A single tryptophan lies among the largely polar helical residues of this site on L-rhamnose mutarotase from Christensenella, with strands and a partly acidic loop completing the surface. The binder is a nanobody. All structures and outcomes here are computed, so every effect on binding is a prediction.

Target: MQRVFMKMQVKPGGEKEYVRRHALLMNREADGNATPEELELCRETWRVHKEAGIRNYSIFMIGTALYAYFEAEDYQKTLDIITKSEAGQRWQSYMDGFLVQEDGVPVMEVCVEPVFFME

Starting nanobody: QVKLEESGGGLVQAGRSLRLSCAASEHLFSFYKIGWFRQAPGKERESVAVIRWYDGKTSYADSVKGRFTISRDNAKKTLYLQMNSLKPEDTAVYYCAAFVGFLGPRRSWGQGTQVTVSS

Predicted structure:
Amino acid sequence: MQRVFMKMQVKPGGEKEYVRRHALLMNREADGNATPEELELCRETWRVHKEAGIRNYSIFMIGTALYAYFEAEDYQKTLDIITKSEAGQRWQSYMDGFLVQEDGVPVMEVCVEPVFFME
Amino acid sequence: QVKLEESGGGLVQAGRSLRLSCAASEHLFSFYKIGWFRQAPGKERESVAVIRWYDGKTSYADSVKGRFTISRDNAKKTLYLQMNSLKPEDTAVYYCAAFVGFLGPRRSWGQGTQVTVSS
């Protein structure tokens, strides 16, 4: 079991839309404004993440900072499945404009080795 | 791990053209974004052109807009950079780089290819 922690940054002004789109993934539509295309993307994205073996996936926002945690049996295999999937590519393209970027790619930090955990 | 290999660099007169190639060990649709970067002597590495795989959206540095074109050949697993109207300021080592996705920013770099533009 690998425990993965990630740090990203949402662009100022994008916080509410970031939250809304992840609420759609959780099947928690807040305003009824989701298009059929958005709902289909969210269902497909959820399915691919589960099939890739993502467990205990949580995203926290403090100001514009994003902190994400998930578990996977094989992080590299999980990443490969999601990124090679049509839904994974669509989701990343759908969310790309809300993330702070450097050199055309999102700024992010990844840690795959926790200093402590307790079952 | 993805391997990237650049080719097509060389010495060329100002005003002429070159085409760079980047051969990948995997299909290009395995990357969220892939692109060309360059580093001139004494300068920081900078983004030249990036393509987002899912929808083909491109971005270019202002200094190369209208002169350089990024393209791809999925069957050959190859990314191209067509460089027209070359200037001495384009002299640099050119690198291909791939960004895999949001769940882990595994950026793979090639070894680079030298482009030298003489006046």

Numbering is sequential along each chain, not by an antibody scheme. Swaps are always in the binder, and each design is built on and compared with the working design, the best so far.

## Design 1

F31V/Y54S ranks far worse, with no reliable docking. In the starting binder, the Phe31 backbone in CDR1 hydrogen-bonds to target Gln89, while Tyr54 in CDR2 lies against target Gln89, Arg90 and Ser93. Losing aromatic surface may explain the drop, though either swap could be responsible.

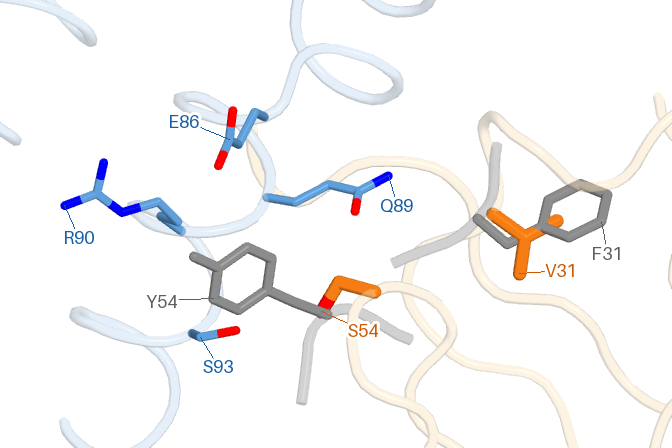
Y54S/F31V near target Gln89, Arg90 and Ser93, with old side chains gray, new ones orange and target residues blue. Each close-up shows one of several predicted models, with close polar atoms joined by dashes; some don't hold up in repeat predictions, and the text doesn't count them.

## Design 2

E26M/Y32D/Y54I/V100I scores far below the working design, and its placement is uncertain. Binder Glu26 loses the charge that paired with target Lys84. Binder Tyr32, which hydrogen-bonded to target Gln92 and Asp96, becomes an acid that might repel the latter.

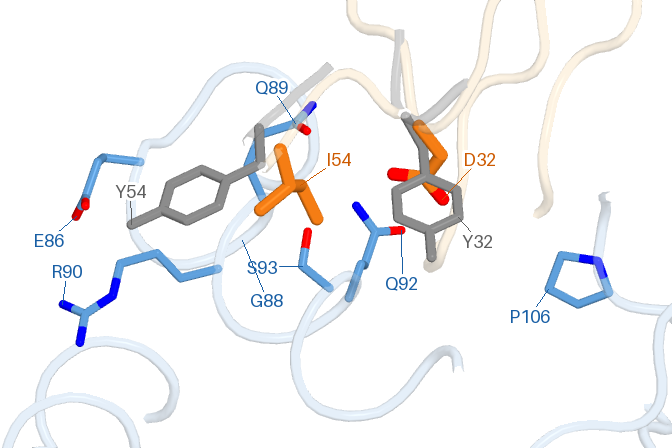
Y54I/Y32D laid onto the earlier pose, near target Gln89, Arg90 and Gln92.

## Design 3

S30D ranks worse. Binder Ser30 rests against target Lys84, so an acid looks complementary, yet no dependable complex emerges. The contacts do not explain this.

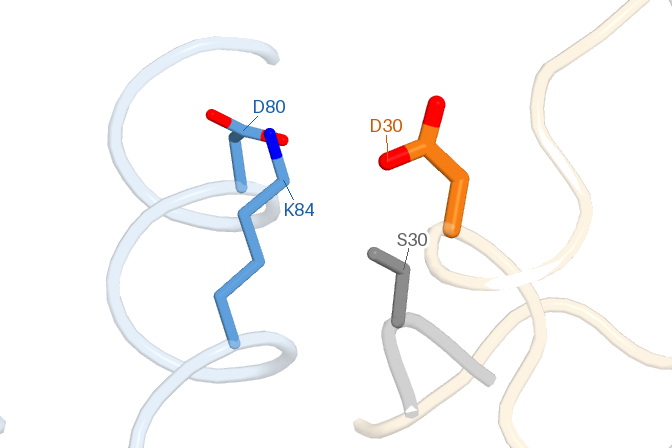
S30D beside target Asp80 and Lys84.

## Design 4

S30D/K33D/W53G/F99L ranks far worse and has no trustworthy pose. Binder Lys33 had formed a salt bridge with target Asp96 and hydrogen bonds with target Gln101 and Gly104. Reversing its charge is a plausible cause, though not an isolated one.

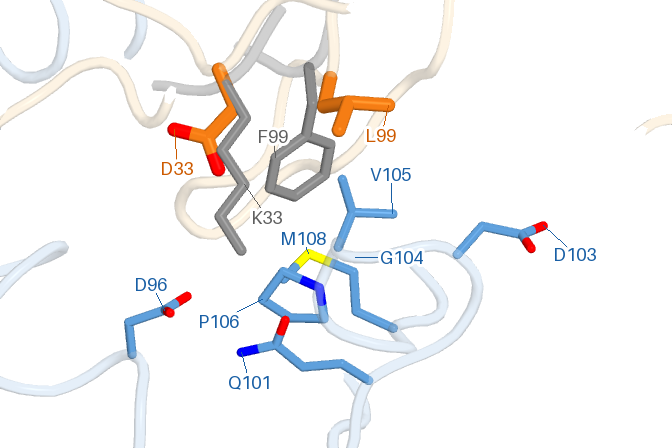
K33D/F99L laid onto the earlier pose, near target Asp96, Gln101 and Val105.

## Design 5

F102I scores below the working design, without a convincing binding mode. Binder Phe102 in CDR3 had packed against target Gln92, Met95, Leu99 and Met108, among others. A shorter, branched side chain may fill that space less well than a flat ring.

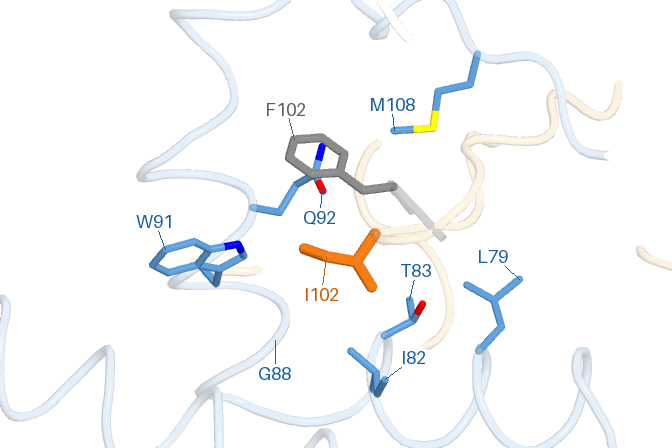
F102I among target Ile82, Trp91, Gln92 and Met108.

## Design 6

F29S/S30D/F99L/V100N ranks better and becomes the working design. Binder Asp30 now forms a salt bridge with target Lys84, Leu99 keeps the contact with target Val105, and Ser29 and Asn100 only graze the target. Binder Phe102 gains target Trp91, while Lys33 loses its bridge to target Asp96. S30D alone ranked worse, so the gain seems to depend on its companions.

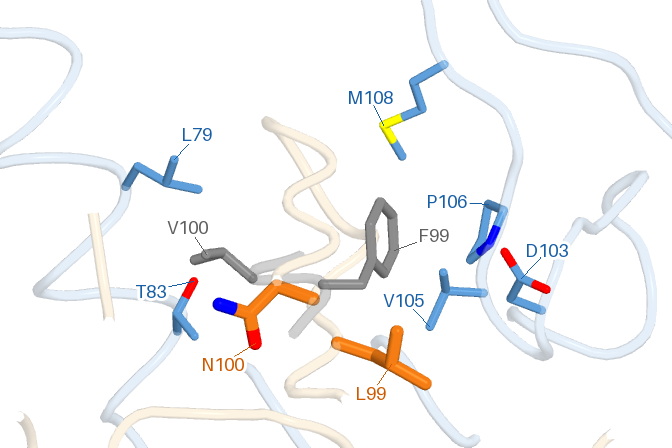
V100N/F99L near target Leu79, Thr83 and Val105.

## Design 7

Y54F ranks about level and is not kept. The binder's ring still packs against target Gln89 and Arg90, and the backbone hydrogen bond to Gln89 survives. Contact with target Ser93 goes, but the hydroxyl appears dispensable.

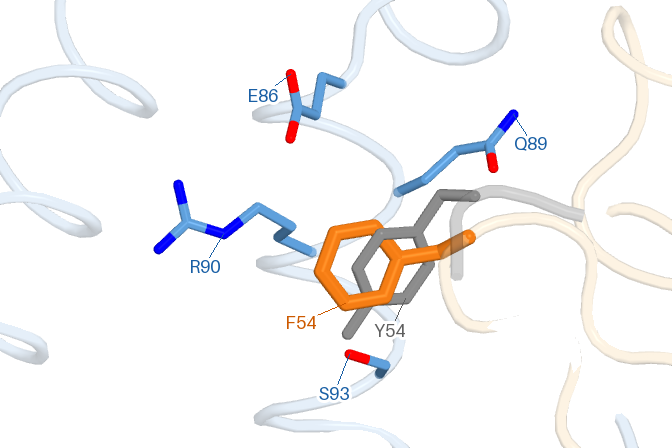
Y54F beside target Gln89, Arg90 and Ser93.

## Design 8

D30L/Y32R/L99F/R106K scores far below the working design and cannot be placed reliably. The binder gives up the acid facing target Lys84 and the tyrosine spanning target Gln89, Gln92, Ser93 and Asp96. Arginine could in principle pair with Asp96, but does not rescue this combination.

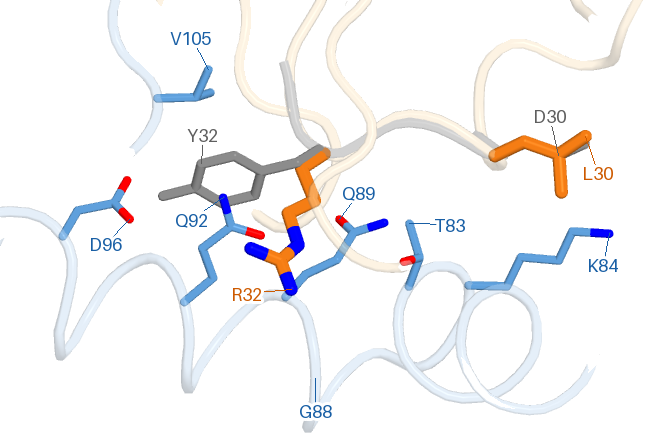
Y32R/D30L laid onto the earlier pose, near target Lys84, Gln92 and Asp96.

## Design 9

R106T leaves the ranking essentially unchanged and is set aside. Binder Arg106 in CDR3 had hydrogen-bonded to target Gln76, whereas threonine makes no lasting contact. That bond probably contributes little.

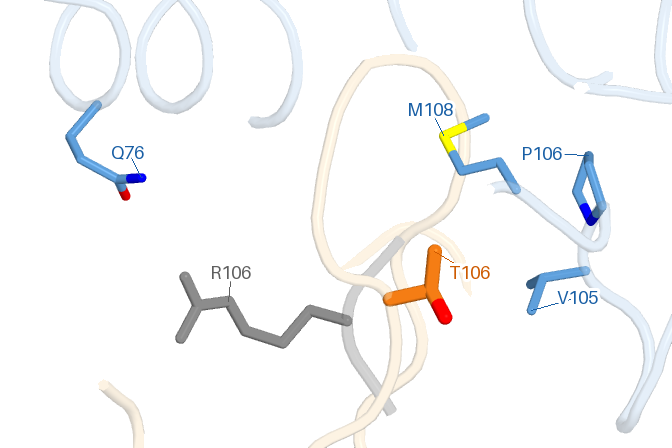
R106T near target Gln76 and Met108.

## Design 10

D30S/P105S/R106L/R107Y ranks worse. The three new CDR3 residues all fall out of steady contact. Binder Pro105 had packed against target Met108 and Val110, and Arg107 had bonded to the backbone of the target's loop and paired with its Asp103. The bridge from binder position 30 to target Lys84 also goes, although Glu26 supplies another. The CDR3 losses may matter most.

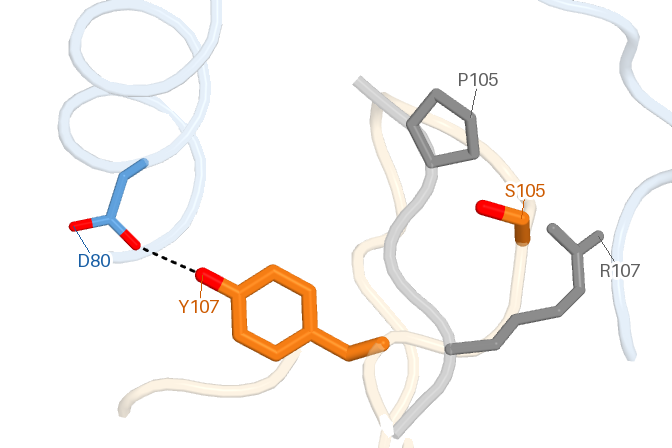
R107Y/P105S with the old binder laid onto the new pose, near target Asp80.

## Design 11

G101L scores below the working design. The leucine adds CDR3 packing against target Val105 and Pro106, which glycine only brushed. However, binder Phe102 loses target Trp91, Leu103 loses its backbone bond to target Tyr75, and Asp30 loses its salt bridge. Despite new polar contacts elsewhere, the extra bulk seems to unsettle the loop.

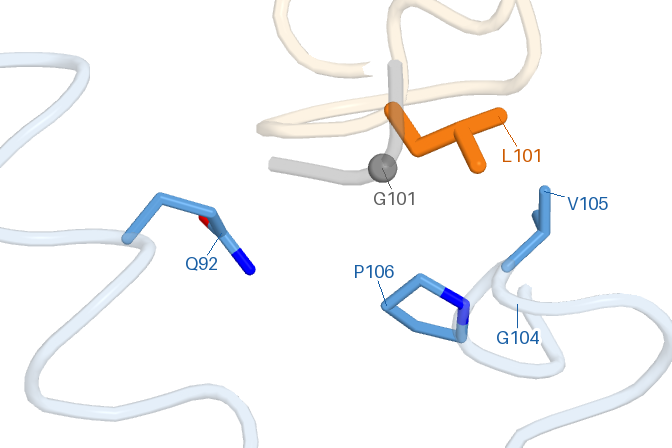
G101L beside target Gln92, Val105 and Pro106.

## Design 12

D30E/Y32L/L99T/R107K ranks far worse. Binder Glu30 preserves the bridge to target Lys84, and Thr99 still meets target Val105. But Leu32 retains only target Gln92 from the tyrosine's broad footprint, and Lys107 lacks the arginine's backbone bonds and bridge to target Asp103. These two losses are the likeliest causes.

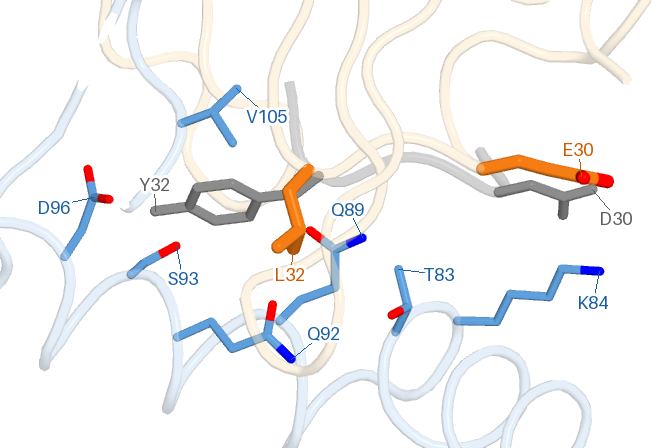
Y32L/D30E near target Lys84, Gln92, Ser93 and Asp96.

## Design 13

I34M/F102H scores above the working design and replaces it. Binder His102 hydrogen-bonds to target His49, which phenylalanine could only pack against, and keeps target Gln92 while giving up Ile82 and Trp91. Binder Leu103 gains target Tyr57. A polar ring plausibly suits this spot, although Met34, which has no stable target contact, could help indirectly.

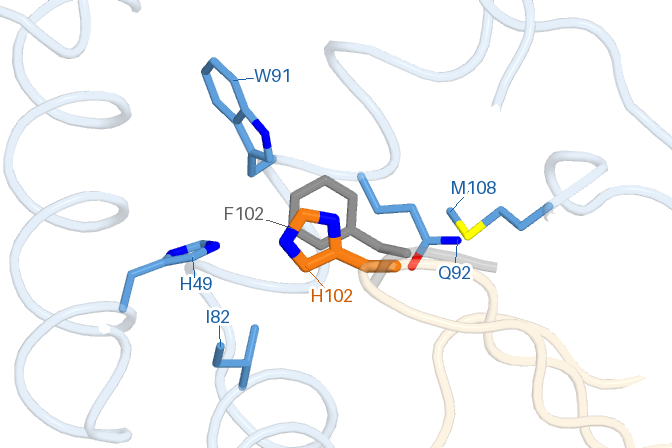
F102H among target His49, Ile82, Trp91 and Gln92.

## Design 14

K33N/W53G/K57S/H102Y ranks about the same and is not adopted. Binder Tyr102 also hydrogen-bonds to target His49 and recovers packing against target Ile82 and Trp91. Binder Asn33 forfeits the bridge to target Asp96 that lysine had regained, while positions 53 and 57 have little or no contact. Gains and losses may cancel.

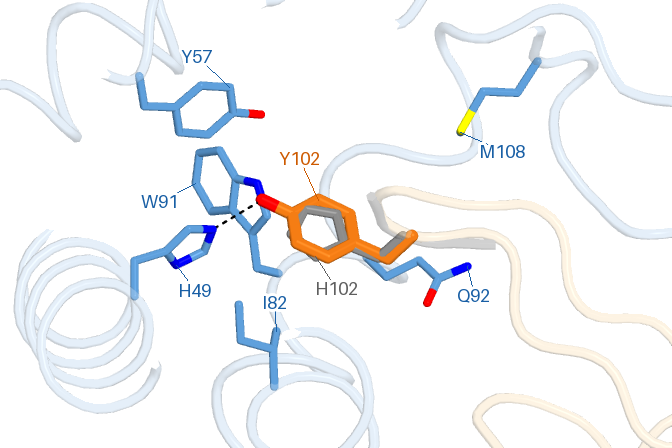
H102Y among target His49, Ile82, Trp91 and Gln92.

## Design 15

R106L makes no real difference to the ranking, so arginine stays. By now binder Arg106 packs against target Leu79 and pairs with target Asp80, and leucine does neither. As with threonine, the position seems tolerant.

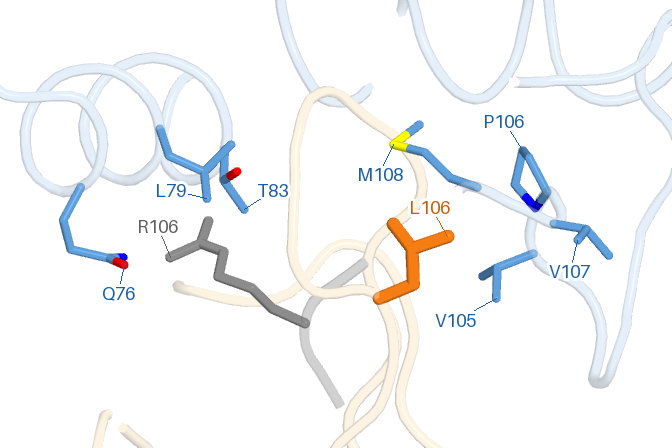
R106L near target Gln76, Leu79 and Thr83.

## Design 16

W53G ranks better and is carried forward. Both residues merely skim target Gln89 from CDR2. Binder Tyr32 gains packing against target Val105, while hydrogen bonds from Tyr32 to target Ser93 and from His102 to target Gln92 disappear. The contacts offer no clear explanation, though glycine may let CDR2 settle more easily.

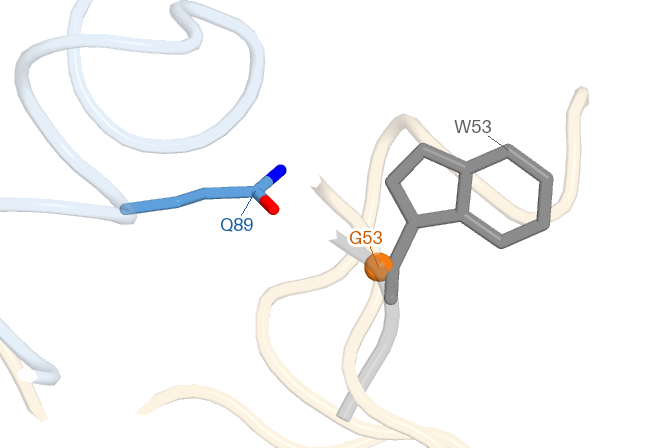
W53G beside target Gln89.

## Design 17

S29F/D30S/N100V/H102W scores far below the working design, and the pose shifts. Binder Trp102 packs against target Trp91, Gln92, Met95 and Leu99 but lacks the bond to target His49. Binder positions 29 and 30 disengage, and Tyr32 loses target Gln92, Ser93 and Asp96. The larger ring may displace the binder, though the three reversions could share responsibility.

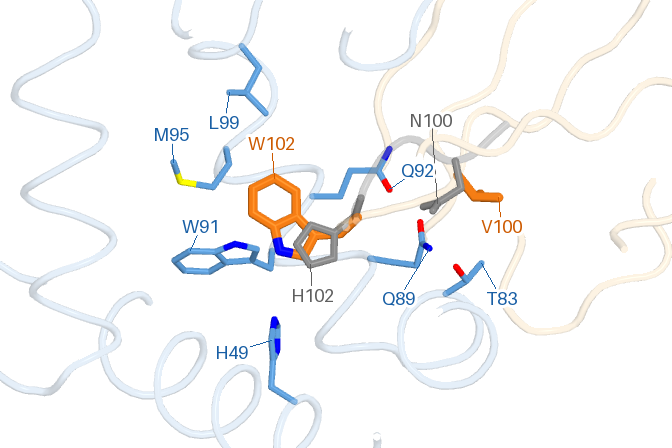
H102W/N100V near target His49, Thr83, Trp91 and Gln92.

## What the predictions favor

Design 16 is the best overall. It carries F29S/S30D/I34M/W53G/F99L/V100N/F102H, ranks far better than the start and has a confidently modeled interface.

Final nanobody: QVKLEESGGGLVQAGRSLRLSCAASEHLSDFYKMGWFRQAPGKERESVAVIRGYDGKTSYADSVKGRFTISRDNAKKTLYLQMNSLKPEDTAVYYCAALNGHLGPRRSWGQGTQVTVSS

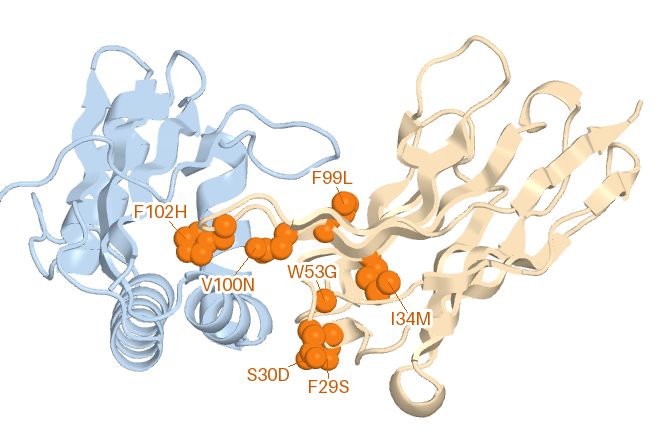
The final complex, with the target pale blue, the binder pale orange and side chains that differ from the start as orange spheres.

The predictions favor aromatic rings at binder positions 32 and 54, lying along the target helix that carries Gln89, Gln92, Ser93 and Asp96. Phenylalanine serves as well as tyrosine at 54, and every design that removes either ring ranks far worse, although always alongside other swaps.

In the binder's CDR3, the preferred arrangement is glycine at 101 and a polar ring at 102 that can hydrogen-bond to target His49. Leu103, never varied, sits among target Met6, Tyr57, Phe70, Leu79 and Ile82. Arginine at binder position 107 complements target Glu102 and Asp103, and framework Phe37, Arg45 and Trp109 also meet that Asp103.

At the binder's periphery, position 106 tolerates change and 53 does better as glycine than tryptophan. An acid at 30 facing target Lys84 appears in an improvement only with accompanying swaps. The models argue against leucine at 101 and isoleucine at 102 and, less conclusively, against tryptophan at 102 or acids at 32 and 33 near target Asp96.